# Mutations in a nanobody directed at a DUF2493 domain-containing protein

Target, a DUF2493 domain-containing protein from Haliscomenobacter: MKLLITGSRRATAQDYAGLVAAIQKYAPQASEILHGGAMGADQLAEQYARAQGLPVTVIRPDYTQWPAKVAPLKRNHQLVALADGVIALYKGKRKGGTAYTARLAQDAGKLLVELHDSGEYTPGEQLSMPI

Starting nanobody (VHH): QVKLEESGGGSVQTGGSLRLTCAASGRIDSNVIVGWFRQAPGKEREFVSGINLKRGRTGYADSVKGRFTISRDNAKNTVDLQMNSLKPEDTAIYYCAAPKYYTTRLTSSYFDYWGQGTQVTVSS

A model of the two together, with the target as the first chain:
Amino acid sequence: MKLLITGSRRATAQDYAGLVAAIQKYAPQASEILHGGAMGADQLAEQYARAQGLPVTVIRPDYTQWPAKVAPLKRNHQLVALADGVIALYKGKRKGGTAYTARLAQDAGKLLVELHDSGEYTPGEQLSMPI
Amino acid sequence: QVKLEESGGGSVQTGGSLRLTCAASGRIDSNVIVGWFRQAPGKEREFVSGINLKRGRTGYADSVKGRFTISRDNAKNTVDLQMNSLKPEDTAIYYCAAPKYYTTRLTSSYFDYWGQGTQVTVSS
Repeated sequence: MKLLITGSRRATAQDYAGLVAAIQKYAPQASEILHGGAMGADQLAEQYARAQGLPVTVIRPDYTQWPAKVAPLKRNHQLVALADGVIALYKGKRKGGTAYTARLAQDAGKLLVELHDSGEYTPGEQLSMPI
Repeated sequence: QVKLEESGGGSVQTGGSLRLTCAASGRIDSNVIVGWFRQAPGKEREFVSGINLKRGRTGYADSVKGRFTISRDNAKNTVDLQMNSLKPEDTAIYYCAAPKYYTTRLTSSYFDYWGQGTQVTVSS
């Protein structure tokens, strides 16, 4: 199972134990880690993969091919297309690039788990339930 | 932070009806889904029905579609499962559950908060 880990650039080392517990509970069959190469949640994903001896696929935005507003979105599509499942880590409100990537996974009918530790998280609108 | 308590279980004959109620206490700010699961002896817990508390969207297992109806009572802060046309195969312990985190998967391993269960017995 290829697991995409996405989330806030504000995620820190304090979030690592929670991410590990979530992977072990919700995606125990994860055999490859995907991430976007950003700070925060992506670095925690890299740390997890190294600790478990798992292969990692990193896709960064291609600013040589795409404008700054578009490159991250194209990259997120590529990551979700490769992934069998997604764990999204929010720090604060459900918004921005993490929410966009989560929506892509939901619309594709893939596993999605949205992690959040604070009351600032407001569940977004669901486009569909999988059943 | 979420406490769930089931009620309304009991014994009925085939073709009968029962109404289960799940009472939730505490705020469900990050838990928008409440589900009903059931477990027959010697079997794994299986999804029966779910409701999105914010949007009102509902889902059903194929085995109960057209017979069971899930609903929310906002005034009582409860989620009800109306079970009609009951069959012996519906005999099980019924559980109310909610996930800690939003998920697109409705299998028991993705749910974190569980009620104590209520027995439903359907006799021939």

The site centred on a target strand, Leu111 to Leu115, flanked by helical Lys25 and Tyr26 and followed by a long C-terminal loop. The binder's CDR3 paired with this strand through backbone hydrogen bonds, while CDR1 and CDR2 met the loop. Numbering is sequential along each chain, not by an antibody scheme.

Every structure and binding outcome here was a computed prediction, not a measurement. Each variant was made from, and compared with, the incumbent, the best design so far.

1. Following Y101I and F111L in CDR3, the complex showed greatly impaired predicted binding. Binder Tyr101 had packed against target Tyr26, Glu114, Leu115 and His116, whereas binder Phe111 only grazed target Lys25. No reliable pose emerged. Isoleucine may have been too small to replace the ring, but neither mutation was isolated.

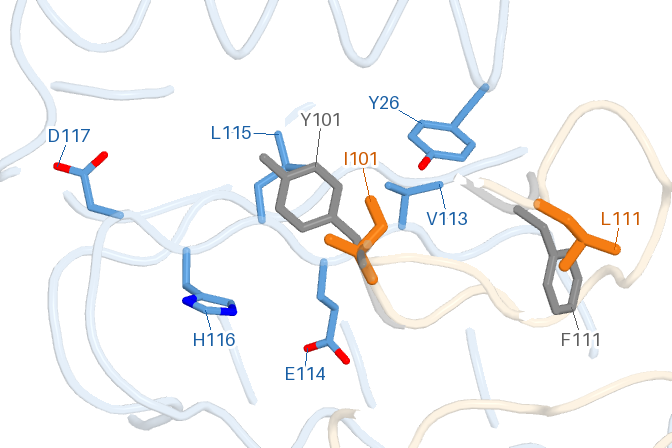
Y101I and F111L with target Tyr26 and Val113 to Asp117 (old side chains gray, new orange, target blue). These views use one predicted model apiece and draw its polar contacts as dashes; the text goes by what most predictions agree on, which may be fewer bonds.

2. L106F in CDR3 was assessed, and the verdict was a large predicted loss. The leucine had rested on target Ile131, and the variant could not be placed with confidence. A larger, rigid ring may have fitted poorly there.

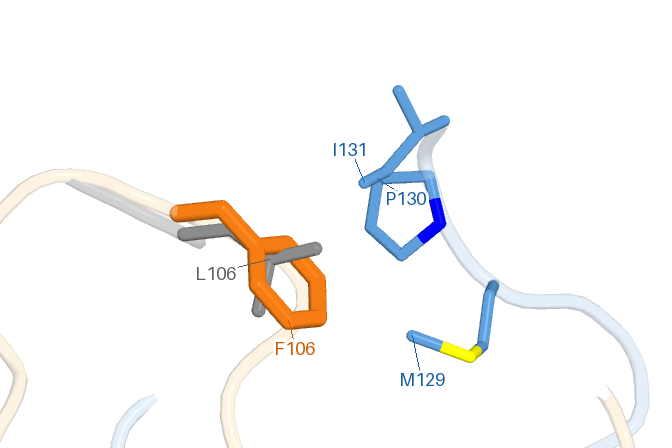
L106F with target Met129, Pro130 and Ile131.

3. The sequence containing T103V in CDR3 was predicted to bind more tightly and became the incumbent. Threonine's hydrogen bond to the target Leu112 backbone gave way to packing on target Val113, suggesting that this spot preferred a nonpolar group of similar size. As the pose shifted, binder Ser109 gained a backbone hydrogen bond to target Lys25, while binder Arg55 and Leu106 lost their packing on target Glu125 and Ile131, respectively.

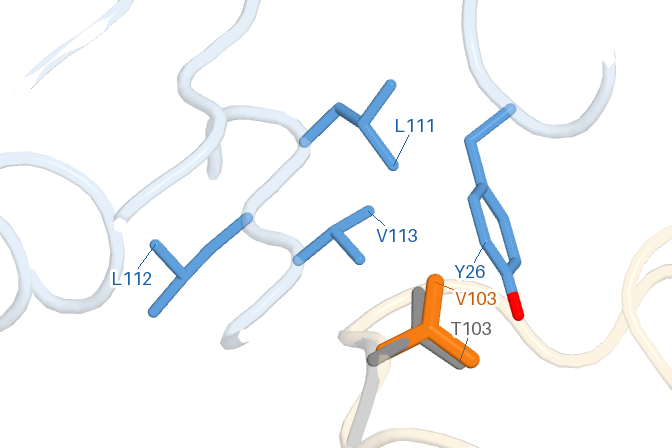
T103V with target Tyr26 and Leu111 to Val113.

4. Evaluation of Y110L in CDR3 predicted a far looser binder than the incumbent. The tyrosine had hydrogen-bonded to the target Tyr26 backbone and packed against target Tyr26 and Leu111, bridging helix and strand. Leucine gave no dependable pose, plausibly because it lacks both ring and hydroxyl.

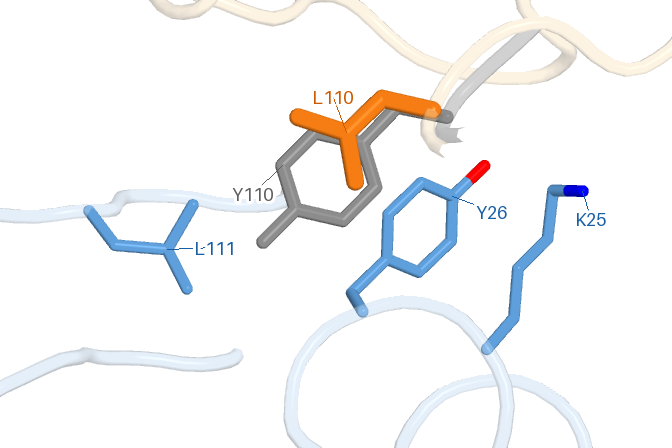
Y110L with target Lys25, Tyr26 and Leu111.

5. Following S30N in CDR1 and Y101W in CDR3, modelled binding was impaired. In a shifted pose, binder residue 30 lost its faint contact with target Glu125. The tryptophan kept target Tyr26 and Leu115 but not His116, so the larger ring brought no new partner. Either mutation could have been responsible.

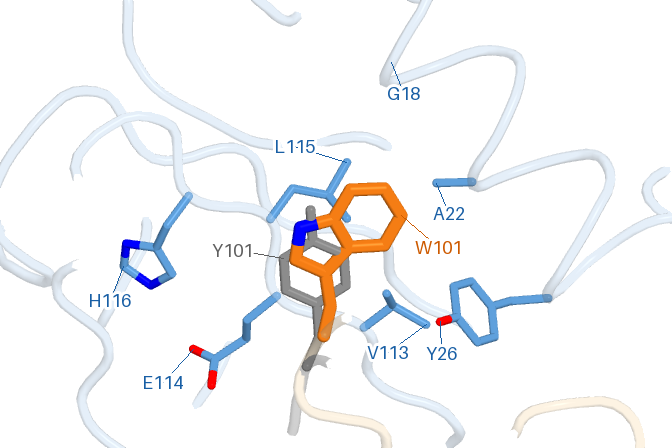
Y101W with target Tyr26, Leu115 and His116.

6. For S30L in CDR1, the computed verdict was roughly neutral, and the incumbent stayed. Where serine had brushed target Glu125, leucine packed against target His116 and Ser118. The pose moved, restoring packing of binder Val32 on target Pro123 and binder Arg55 on target Glu125. The contacts did not explain why these additions brought no benefit.

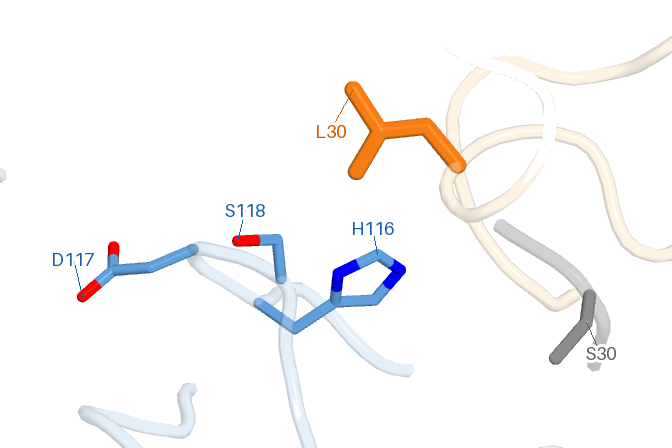
S30L with target His116, Asp117 and Ser118.

7. The sequence containing I28L in CDR1 was predicted to bind more loosely. A marginal contact with target Leu127 disappeared and the pose shifted, although binder Leu106 regained target Ile131. These small changes offered no clear explanation.

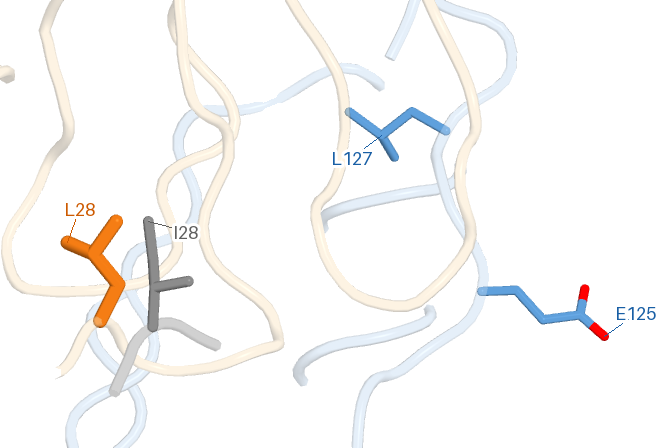
I28L with target Glu125 and Leu127.

8. Y101D and Y110F were evaluated together in CDR3, giving a far looser predicted binder with no reliable pose. Aspartate put a charge where a ring had lain against target Tyr26, Leu115 and His116. Phenylalanine removed the hydroxyl that presumably bonded to the target Tyr26 backbone. The two effects could not be separated.

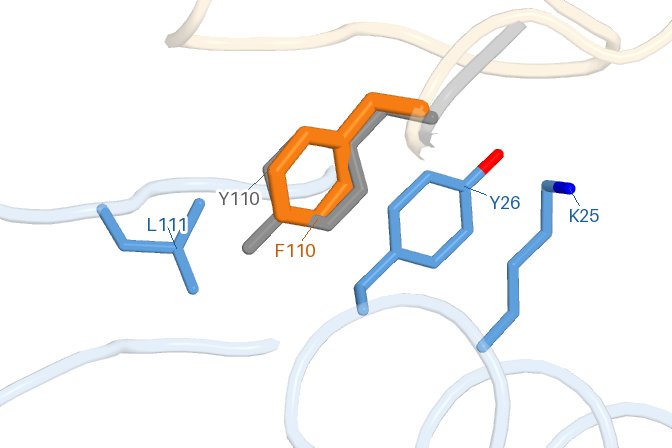
Y110F with target Lys25, Tyr26 and Leu111.

9. Following V32N in CDR1 and R57M in CDR2, the complex showed improved predicted binding, and both mutations were carried forward. Neither old residue had a steady contact in the incumbent. The asparagine only grazed target Pro123, and the methionine target Gln126 and Leu127. The gain may have been indirect, since the shifted pose let binder Arg55 pack against target Glu125 and form a salt bridge with it.

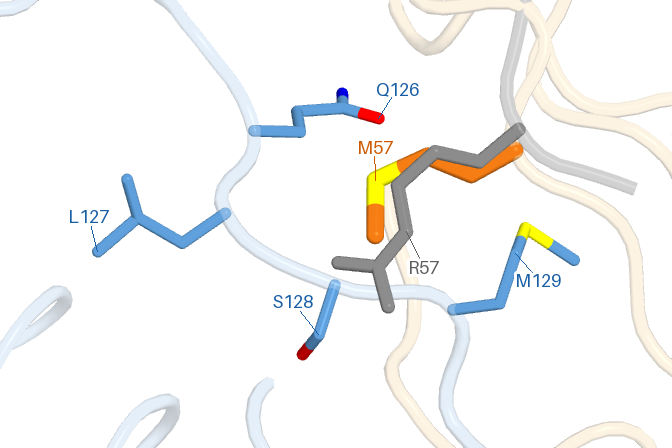
R57M with target Gln126 to Met129.

10. T58W in CDR2 and R105W in CDR3 were assessed as a large predicted loss. Binder Trp58 packed against target Met129 and Pro130, where threonine had scarcely reached the former. Binder Trp105 kept arginine's contacts with target Gly109, Lys110 and Leu111. However, the pose moved: binder Arg55 left target Glu125 and hydrogen-bonded to target Gln106, close to the like-charged target Arg94, while binder Tyr101 lost target His116. This rearrangement probably outweighed the added packing.

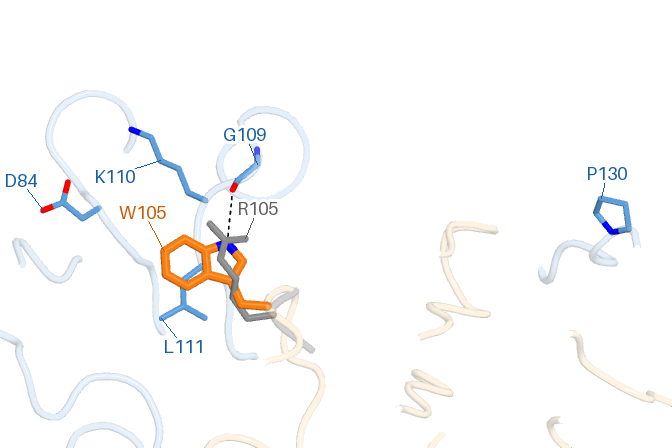
R105W with target Gly109, Lys110, Leu111 and Pro130.

11. The sequence containing T104N in CDR3 bound about as tightly in the model and was not retained. Asparagine preserved threonine's hydrogen bonds to the target Lys110 and Leu112 backbone, adding one to target Gln106 and packing on target Leu111. Binder Tyr101 lost target Tyr26, perhaps offsetting these gains.

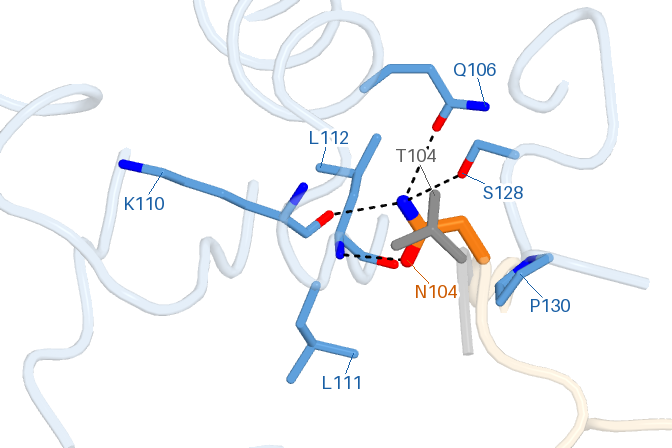
T104N with target Gln106 and Lys110 to Leu112.

12. Evaluation of N31I in CDR1 with R105Y in CDR3 predicted a far looser binder. The asparagine had lightly touched target Pro123, while the arginine had bonded to the target Gly109 backbone and lain against target Lys110 and Leu111. Without a trustworthy pose, the cause remained unresolved.

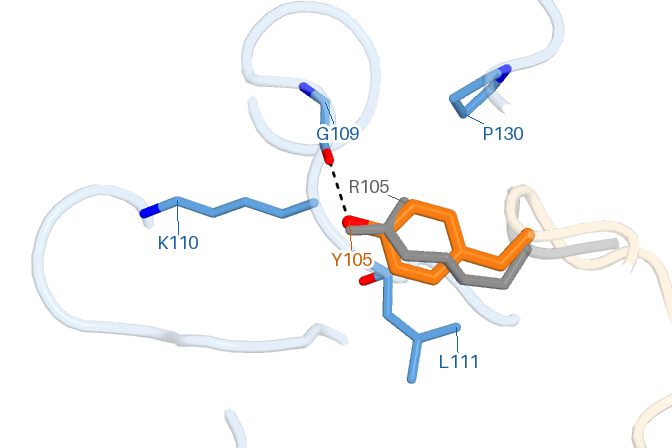
R105Y with target Gly109 to Leu111 and Pro130.

13. Following Y110K in CDR3, predicted binding was severely impaired, and no credible pose was found. A flexible cation replaced the ring that had spanned target Tyr26 and Leu111. Repulsion from target Lys25 may have contributed, but the similar result with leucine pointed to loss of the tyrosine itself.

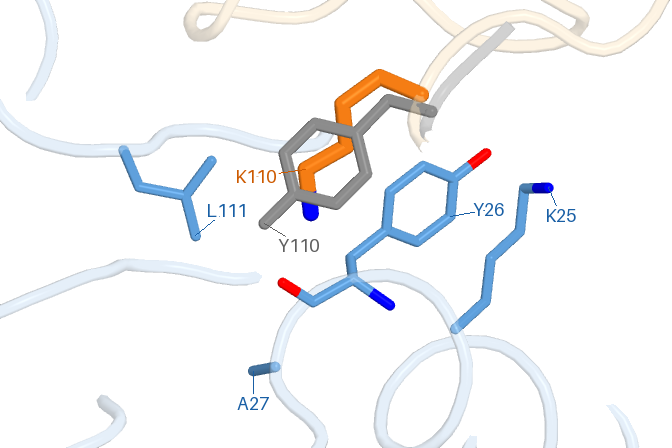
Y110K with target Lys25, Tyr26 and Leu111.

14. For G59W in CDR2 with Y110W in CDR3, the computed verdict was a large loss. The glycine had just reached target Met129 and Ile131, and the tyrosine had linked target Tyr26 and Leu111. Either tryptophan might have crowded the interface, but the variant could not be positioned reliably.

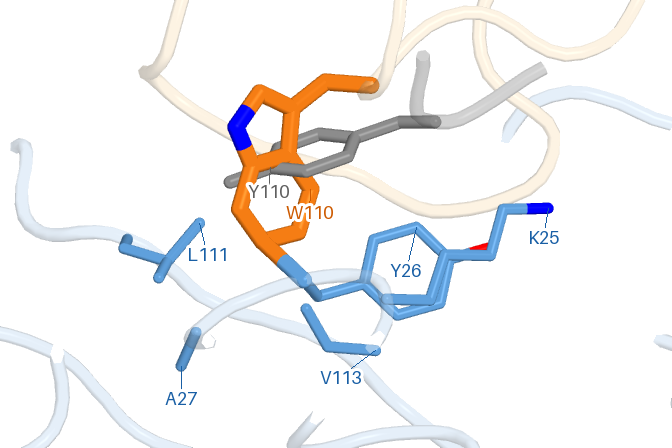
Y110W with target Lys25, Tyr26, Leu111 and Val113.

15. The sequence containing K54R in CDR2 and T104N in CDR3 was predicted to bind more tightly and became the incumbent. Lysine had lacked a steady partner, whereas arginine formed a salt bridge with target Glu114, despite lying near target Arg94. Asparagine kept threonine's contacts, adding packing on target Leu111 and a backbone hydrogen bond with target Ile131. In the shifted pose, binder Arg55 lost its packing on target Glu125. Since T104N alone had been neutral, the gain likely required K54R, by itself or in combination.

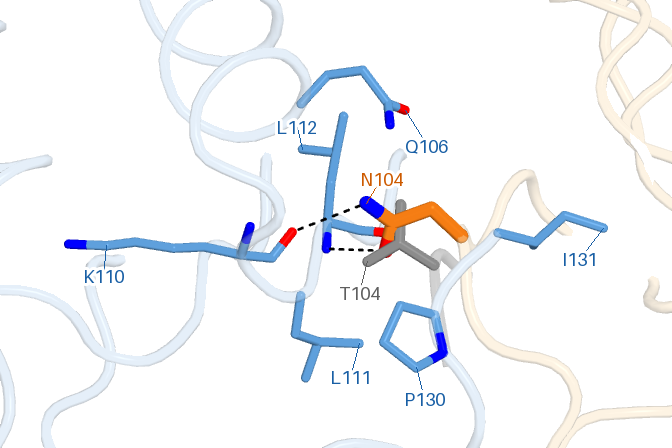
T104N with target Lys110 to Leu112 and Ile131.

16. I33E in CDR1 was evaluated, and the resulting binder was predicted to be looser. Isoleucine had skimmed target Ile131, while glutamate found no stable partner. The pose shifted and binder Leu106 also lost that residue, suggesting that a charge was unwelcome near this nonpolar contact.

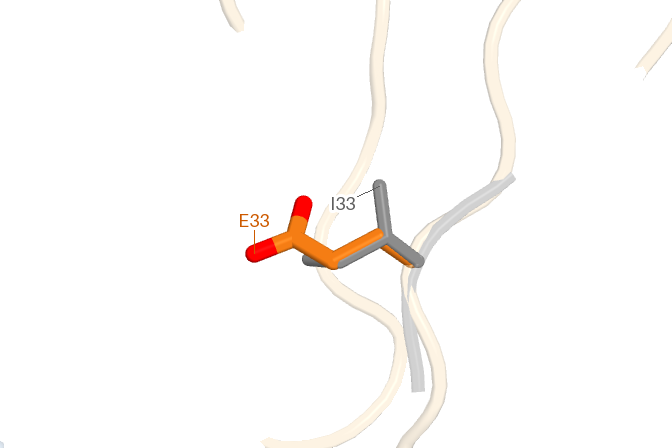
I33E, with no target residue close enough to draw.

17. Following N104T and R105Y in CDR3, modelled binding was impaired. The restored threonine gave up target Leu111 and Ile131. Tyrosine kept arginine's contacts with target Gly109 and Leu111 but exchanged target Pro130 for Lys110. As the pose moved, binder Tyr110 gained target Leu111 and binder Leu106 lost target Ile131. A reduced hold on the target's C-terminus may explain the result, though neither mutation could be singled out.

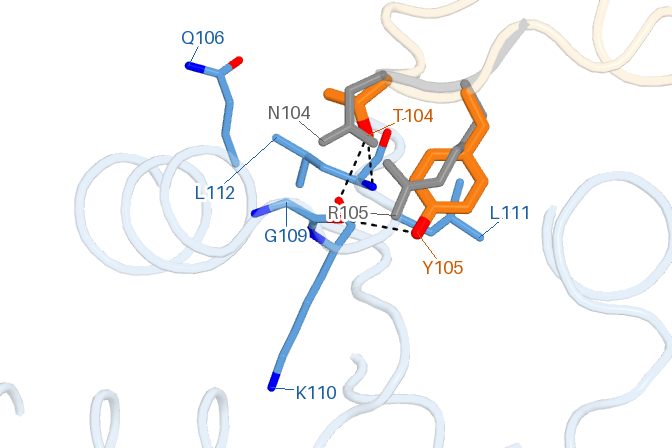
N104T and R105Y with target Gln106 and Gly109 to Leu112.

18. Y101Q and D112S in CDR3 were assessed as a large predicted loss, with no dependable pose. The tyrosine had packed against target Leu115 and Asp117 and bonded to the backbone of target Asp117 and Gly119. The aspartate had formed a salt bridge with target Lys25. Removing the ring, the charge or both could have been responsible.

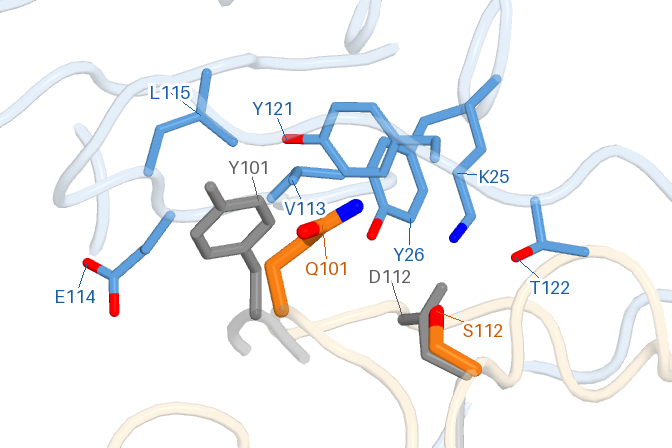
Y101Q and D112S with target Lys25, Tyr26 and Val113 to Leu115.

The best design was variant 15, carrying V32N, K54R, R57M, T103V and T104N. It was predicted to bind far better than the starting nanobody, through a confidently modelled interface.

Final sequence: QVKLEESGGGSVQTGGSLRLTCAASGRIDSNNIVGWFRQAPGKEREFVSGINLRRGMTGYADSVKGRFTISRDNAKNTVDLQMNSLKPEDTAIYYCAAPKYYVNRLTSSYFDYWGQGTQVTVSS

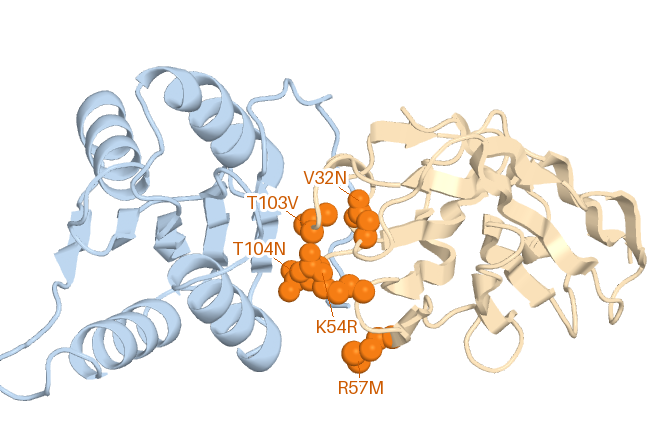
The final complex, with the target pale blue, the binder pale orange and side chains that differ from the start as orange spheres.

The predictions favored an interface carried by CDR3. Binder Tyr102 and Asn104 paired with the target strand, and binder Leu106 to Ser109 hydrogen-bonded along the target's C-terminal loop. Binder position 103 favored nonpolar valine against target Val113, position 106 leucine over phenylalanine, and position 110 tyrosine against target Tyr26. Position 104 accepted either small polar residue tried, threonine or asparagine.

Less certain evidence, from paired mutations, supported binder Tyr101 and Arg105, along with two salt bridges: binder Arg54 to target Glu114, and binder Asp112 to target Lys25. The predictions disfavored replacing binder Tyr101 or Tyr110, placing an acid at binder position 33, and introducing bulky aromatics at the sites tried, even where they added packing.